Fitting a helical minibinder to a zinc/iron-chelating domain protein

A surface that mixes aromatic rings, exposed backbone and charged side chains poses a chemical problem: a binder must cover the nonpolar patches while giving partners to the polar groups it takes away from water. The target here, a zinc/iron-chelating domain-containing protein from Spirochaetales, presents such a surface to a 66-residue minibinder. All structures described are models, and every gain, loss or lack of change is computed rather than measured.

Target sequence: MVTTFYEKGLLFSCTRCSSCCRYESGYVFLSQEDLLRLADYLKLGSREFIQLYCRWVPGPSDTEQLSLKEKSNKDCIFWNDGCTVYEARPLQCQLFPFWDIILSSADRWQNVSNDCPGMNQGRWYSPEEIEELRRLGKENRIISRRIEKNM

Starting binder sequence: NPPSSSEKLQILIMYHQISRILEQLEEEQGEELSQEFIEEFARKMAKNYGGRFSESMIEELLELFQ

Here is the predicted structure of the unmutated complex.
């Protein structure tokens, strides 16, 4: 038995307003698929892409996770009057606003919609499509490596 | 001061990214993480993000993990 507020589906179409791109935490963790898509889009090798656009963020158990860089004003490094890599966005950016936490209650969905004019209008997403987007997000594994340091 | 509406969105974004890391760790080790570990890690991640998270934002973030 499913007891979600979106049993009749939800409406969304991105208006490119940039609220979600500029309100990201500054951490944009990448999967291997995200890295390859972005690097190919910019016609770079993966190593070059990481050197230019990424940073390693300390995580749990002496690991680091790969994130995009941000500008000094804390916008995403690819924000320049819009997302300059929109067609190759990391999956988590593509999946917004269909994240588990936003979908956890109608109140959270409504609160986010105050900052995202694409919500509650545009394309209709069935409950089944929404559940598939949630599963894709869960399967999108973050690139991680171990820190080899004298500790 | 309680977080503004745009600060509330920032809290949800941070929660989402931290949850991705924690879920991946739980899968890799095959067991659930303690609440104490989750809260300490989430606090560390929010504090290390350039000081953009006030103490009230951090407390609201931690409540999402409860």
């Amino acid at each position: 038995m499913v007891t979600t507020f979106y049993e009749k589906g939800l409406l969304f179409s991105c208006t490119r307003c940039s609220s979600c791109c500029r309100y990201e935490s500054g951490y944009v963790f990448l999967s291997q698929e995200d890295l390859l898509r972005l690097a190919d889009y910019l016609k770079l090798g993966s190593r070059e892409f990481i050197q230019l656009y990424c940073r390693w963020v300390p995580g749990p158990s002496d690991t680091e996770q790969l994130s995009l860089k941000e500008k000094s004003n804390k916008d995403c490094i690819f924000w320049n009057d819009g997302c300059t890599v929109y067609e190759a966005r990391p999956l988590q950016c593509q999946l917004f606003p269909f994240w588990d936490i936003i979908l956890s209650s109608a109140d959270r969905w409504q609160n986010v919609s105050n900052d995202c004019p694409g919500m509650n209008q545009g394309r209709w997403y069935s409950p089944e499509e929404i559940e598939e987007l949630r599963r894709l997000g869960k399967e999108n594994r973050i690139i991680s490596r171990r820190i080899e340091k004298n500790m | 001061n309680p977080p503004s509406s745009s600060e509330k969105l920032q809290i949800l974004i941070m929660y989402h990214q931290i949850s991705r890391i924690l879920e991946q760790l739980e899968e890799e080790q095959g067991e659930e993480l303690s609440q104490e570990f989750i809260e300490e890690f989430a606090r560390k991640m929010a504090k290390n993000y350039g000081g953009r998270f006030s103490e009230s934002m951090i407390e609201e973030l931690l409540e999402l993990f409860q």

The binder's first helix runs past target W99, I101 and F29 toward R141 and I142, while its second helix lies against target Y27 and the loop at P60. Each variant adds mutations to the best design so far and is compared with it. Mutations always refer to the binder.

The variant R20Q, I21V, E28R leaves predicted affinity about the same. Q20 gives up arginine's hydrogen bonds to the backbone of target F29 and N140, and R28 loses the salt bridge to target R141. V21 still touches target F29, P60 and Q65. New contacts from binder Y49 may offset the losses. The starting design is kept.

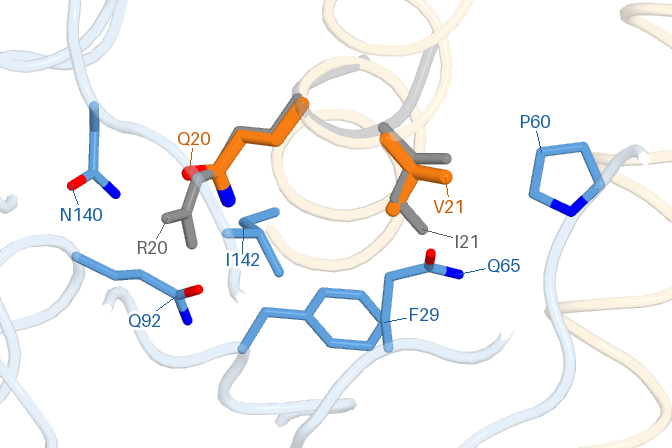
I21V and R20Q near target F29, P60, Q65 and I142, with old side chains gray, new ones orange and target residues blue. Dashes in these pictures mark polar contacts in a single prediction; some don't hold up in repeat predictions, and the text doesn't count them.

Combining R20I, Q24V and Y49N is expected to hurt. Neither I20 nor V24 has a side chain that can hydrogen-bond, and the bonds to the backbone of target F29, N140 and I142 disappear. N49 bonds to the backbone of target S25 instead of G26. The accumulated loss of polar contacts may explain the result, and the variant is dropped.

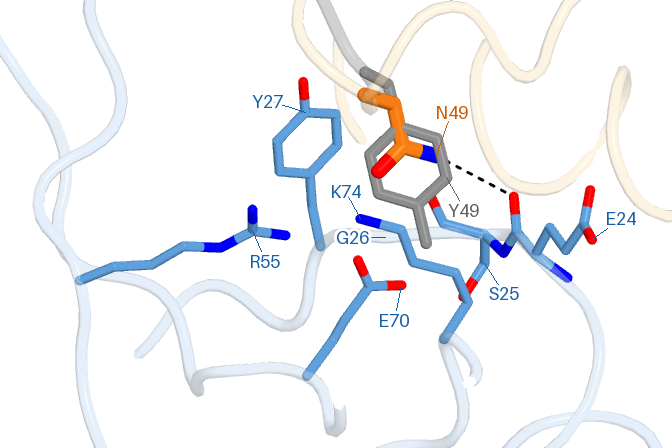
Y49N beside target S25, G26 and Y27.

L25Y, M45L and R52G are predicted to be tolerated together. Y25 stays on target P60 and adds a hydrogen bond to S61, L45 keeps target Y27 but leaves F29, and G52 loses contact with target K74. With no net gain, none is retained.

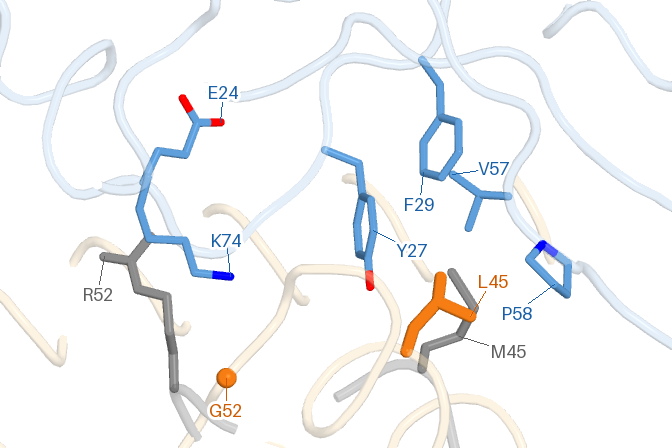
M45L and R52G with target Y27, F29 and K74.

With L9N, L12Q and I21L, the modelled interaction gets weaker. N9 leaves target Y23 and hydrogen-bonds to N111 and D115, while Q12 places an amide against nonpolar target I101. L21 trades target P60 for I142. The new hydrogen bonds may not repay the cost of removing polar groups from water.

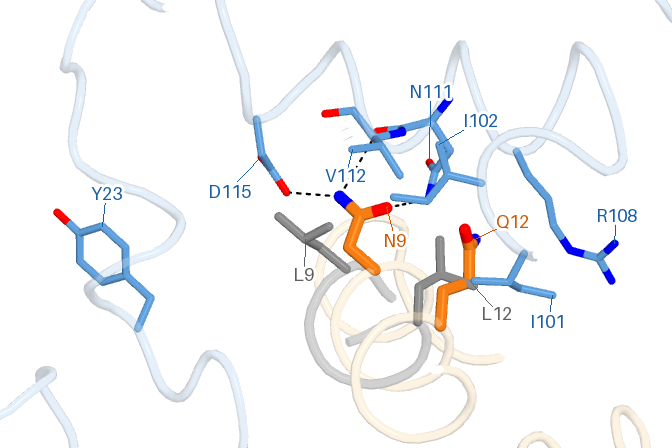
L9N and L12Q among target Y23, I101, N111 and D115.

Predicted affinity holds steady with L12G, I13Y and Y15S. The small residues at 12 and 15 nearly lose touch with target I101, whereas Y13 keeps target S25 and W99 and also reaches F96. Extra aromatic packing may compensate for the lost coverage. The starting design remains the reference.

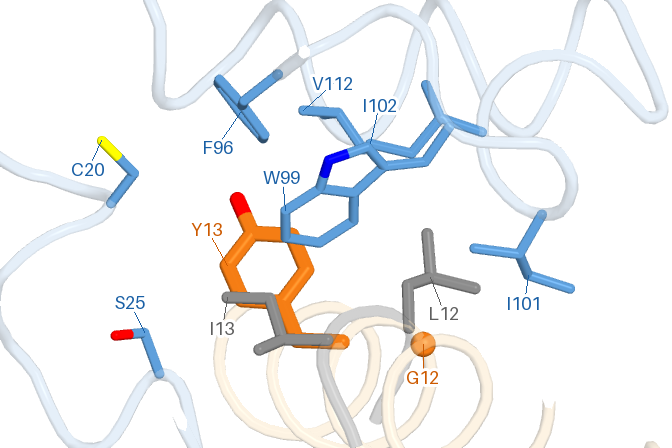
I13Y and L12G near target F96, W99 and I101.

The set Y15L, H16W, R20W is predicted to be severely damaging. L15 remains on target I101, W16 extends to it from Q92 and W99, and W20 bonds to the backbone of target G137 and N140. Elsewhere, binder L12, M14 and E28 lose contacts. Two bulky rings a helical turn apart may shift the helix out of its fit.

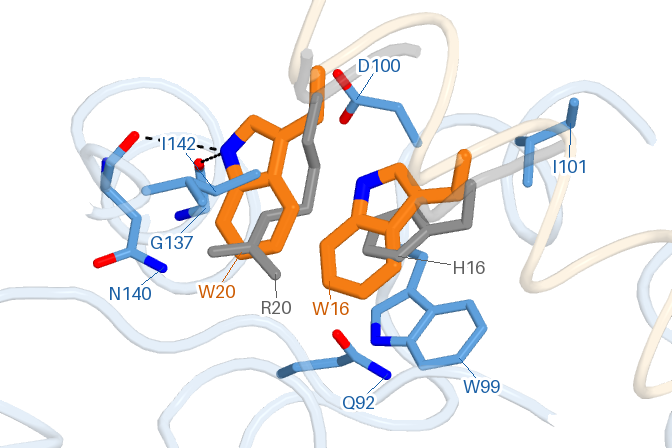
R20W and H16W beside target Q92, W99, G137 and N140.

Introducing K8M, Q17S and Y49K is expected to enhance affinity. K49 preserves tyrosine's contacts with target G26 and Y27 and adds a salt bridge to E70, despite the nearby positive charge of target R55. M8 only grazes target R108, and S17 keeps target F29 but leaves Y27. The salt bridge is a plausible contributor, although its effect is not isolated. All three mutations are carried forward in the new best design so far.

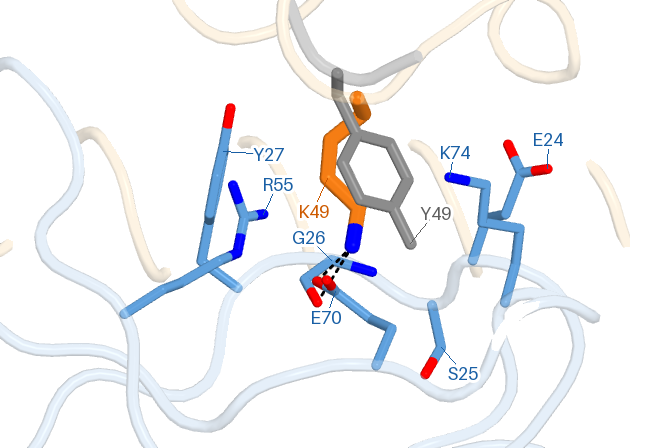
Y49K with target G26, Y27, R55 and E70.

On this background, L9I, L12Y and E28D make little predicted difference. Position 9 moves from target S19 and F96 to V112 and D115. Y12 adds packing on target V112 and a hydrogen bond to N111, and the shorter D28 still pairs with target R141. These alternatives are not adopted.

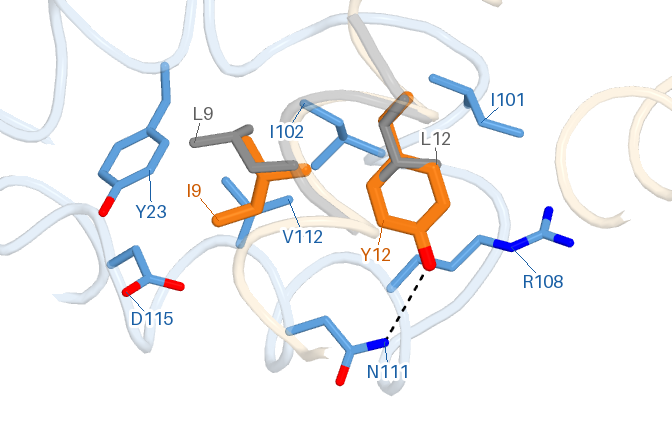
L12Y and L9I near target I101, N111, V112 and D115.

For I21V, R52T and F53A, the modelled interaction is essentially unchanged. Valine again preserves the packing at 21. Binder R52 now forms a salt bridge with target E24, which T52 replaces with a hydrogen bond, while A53 makes only marginal contact. The best design so far stands.

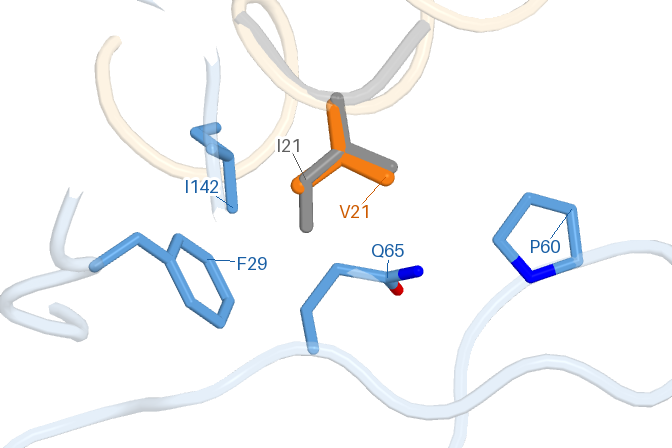
I21V against target F29, P60 and Q65.

L12F, M45E and R52W are also predicted to be neutral and are not kept. F12 extends its packing to target V112. E45 hydrogen-bonds to target Y27 but leaves F29 and V57, and W52 moves from target E24 to N73 and K74. Gains and losses may roughly cancel.

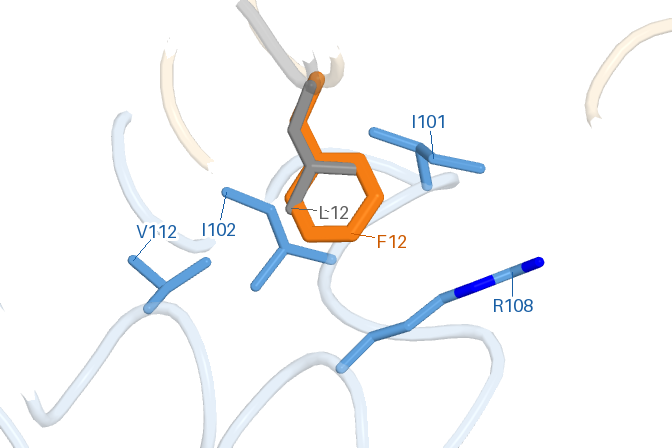
L12F beside target I101, R108 and V112.

Predicted affinity is lower with S5Q, Q10Y and Y15M. Q5 loses serine's hydrogen bond to target D115, although binder S6 gains one. Y10 lies on target E24 in place of a bond to the Y23 backbone, and M15 keeps target I101. Since neutral variants also lose that Y23 bond, the contacts offer no clear explanation.

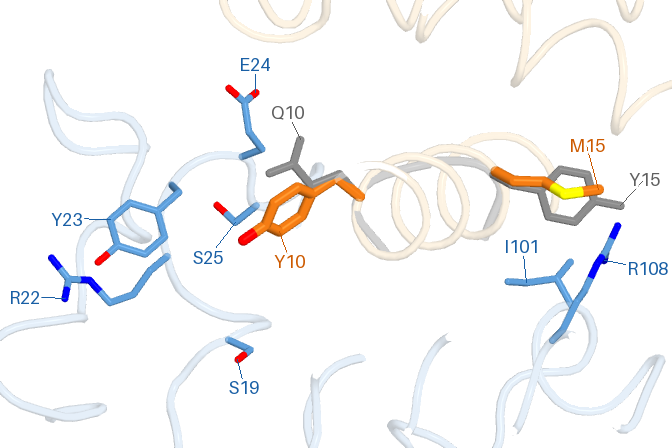
Q10Y and Y15M with target Y23, E24 and I101.

The combination Q10K, K49P, R52K is expected neither to help nor to hurt, and is set aside. K10 rests on target Y23 and E24, and K52 loses the salt bridge to E24. P49 gives up the bridge to target E70, contacting S25 and the K74 region instead. Neither charge pair therefore seems indispensable.

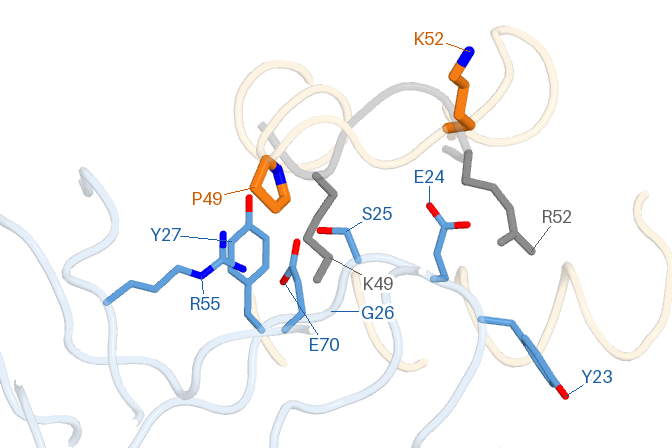
K49P and R52K near target E24, S25 and E70.

Q10A, L12Y and I13V leave the modelled interaction much as it is. A10 loses the bond to the backbone of target Y23, Y12 reaches target V112, and V13 retains target S25 and W99 while adding G26. Broader coverage from position 12 again brings no net benefit, so nothing is carried forward.

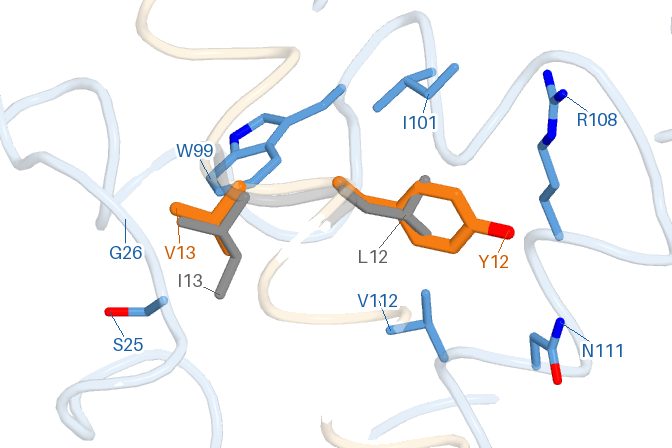
L12Y and I13V with target S25, W99, I101 and V112.

Together, S6P, Q24F and N48Q are expected to reduce affinity. P6, which lacks a backbone NH, loses the hydrogen bond to target D115. F24 lies across target N140, R141 and I142 but cannot reproduce glutamine's bond to the I142 backbone. A new bond from Q48 to the backbone of target P58 apparently does not make up for these losses.

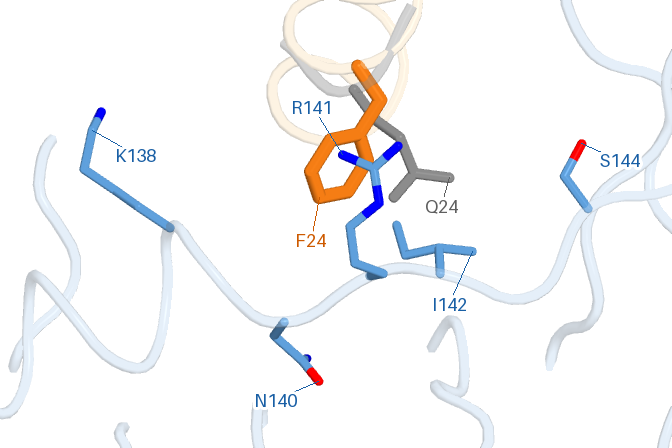
Q24F beside target N140, R141 and I142.

The modelled interaction weakens with I13T, M45W and R52N. T13 puts a hydroxyl into the contact with target S25 and W99. W45 keeps methionine's packing but exchanges a backbone bond with target Y27 for one to P58, and N52 loses target E24. Because position 52 can lose its contacts in a neutral variant, polarity at 13 or bulk at 45 is the likelier cause.

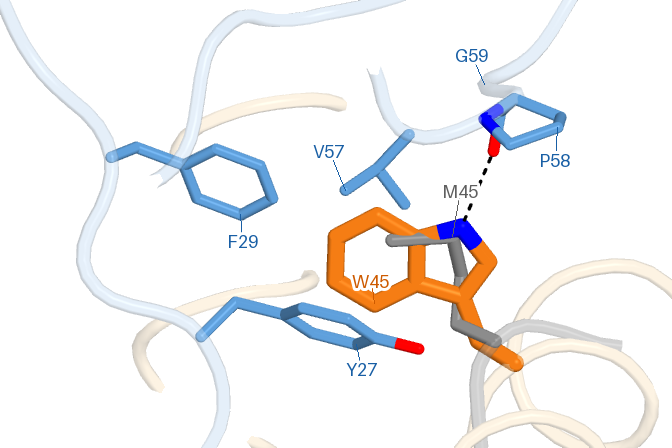
M45W against target Y27, F29, V57 and P58.

H16V, M45Q and N48I are predicted to be damaging. V16 still touches target Q92 and W99, and I48 remains peripheral. Q45 adds hydrogen bonds to target Y27 and P58 but leaves F29 and V57. Glutamate gives up the same packing in a neutral variant, so the cause may lie elsewhere, perhaps in the poor helix-forming tendency of valine and isoleucine.

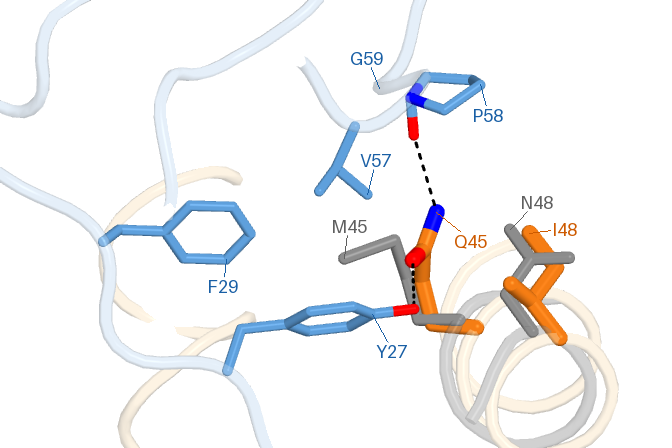
M45Q and N48I near target Y27, F29, V57 and P58.

With E27H, F41I and K44F, predicted affinity is far lower, and the binder can no longer be placed reliably. Beforehand, E27 pairs with target R141, F41 covers target G59 and P60, and K44 grazes that loop. Losing the charge pair or reshaping the loop contact could be responsible, but the new contacts are unknown.

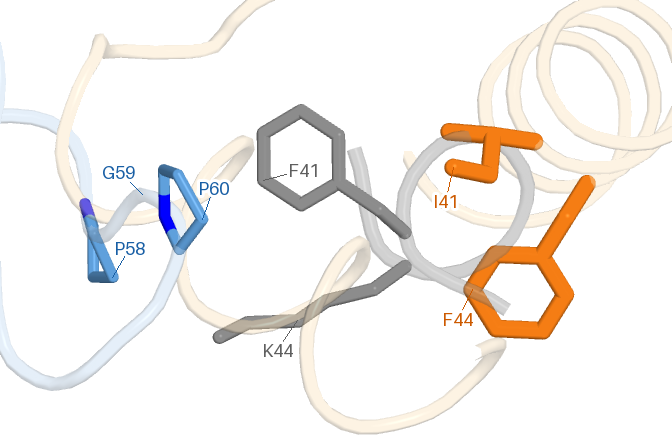
F41I and K44F near target P58, G59 and P60, with the variant overlaid on the earlier design's pose.

The variant P3F, S17N, A46V is predicted to be advantageous. Serine at 17 touches only target F29, whereas asparagine also lies against Y27 and hydrogen-bonds to its backbone. Binder K44 gains contacts with target P58 and G59. N17 offers the most direct explanation, although F3 and V46, which make no steady target contact, could act indirectly. All three join the best design so far.

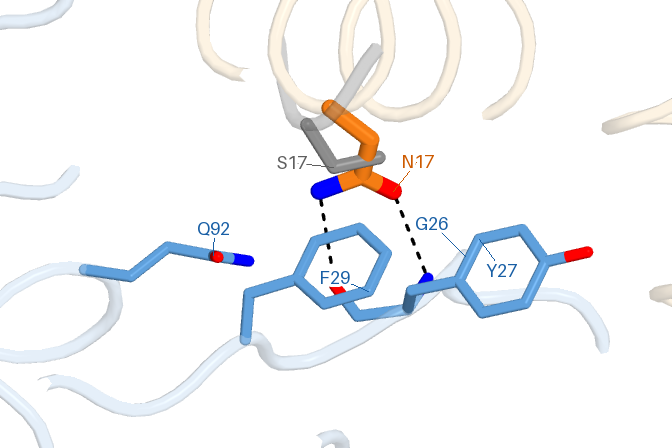
S17N beside target Y27 and F29.

Q10N, H16N and L64I produce no clear change in predicted affinity and are not adopted. N16 keeps target W99 but leaves Q92, while N10 and I64 stay at the margin. Binder R20 trades its bonds to the backbone of target G137 and K138 for packing on I142, suggesting that this region accepts more than one arrangement.

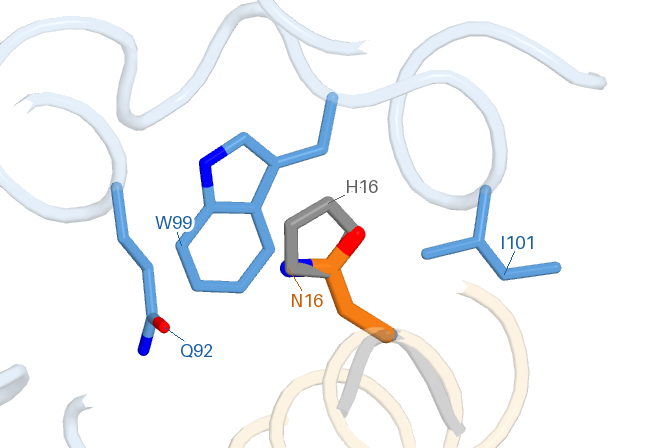
H16N with target Q92, W99 and I101.

The best design overall carries P3F, K8M, Q17N (by way of serine), A46V and Y49K. Its modelled interface is confident, and its predicted affinity is higher than at the start.

Final binder sequence: NPFSSSEMLQILIMYHNISRILEQLEEEQGEELSQEFIEEFARKMVKNKGGRFSESMIEELLELFQ

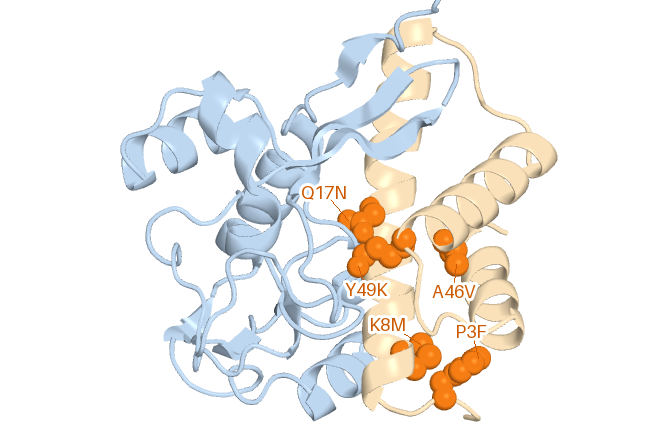
The final complex, with the target pale blue, the binder pale orange and side chains that differ from the start as orange spheres.

Although no mutation is tested alone, the predictions favor a nonpolar helical face bordered by well-placed polar groups. Binder positions 9 and 13 suit hydrophobic residues over target V112, F96 and W99, and position 21 suits isoleucine or valine against target F29 and P60. On the second helix, the favored design keeps F41 on target P60 and M45 on target Y27 and F29. Its polar contacts come from N17 at the target Y27 backbone, R20 along the backbone from target G137 to N140, and Q24 at the target I142 backbone. S5 and S6 meet target D115, acids at 27 and 28 face target R141, and K49 pairs with target E70, though the charges at 28 and 49 appear replaceable. Positions 12 and 52 accept widely different side chains.

The predictions argue against paired tryptophans at 16 and 20 and against changing 27, 41 and 44 together. More tentatively, they disfavor polar residues at 9 and 13, proline at 6, and nonpolar replacements for Q24 that leave the target's backbone without its hydrogen-bond partner.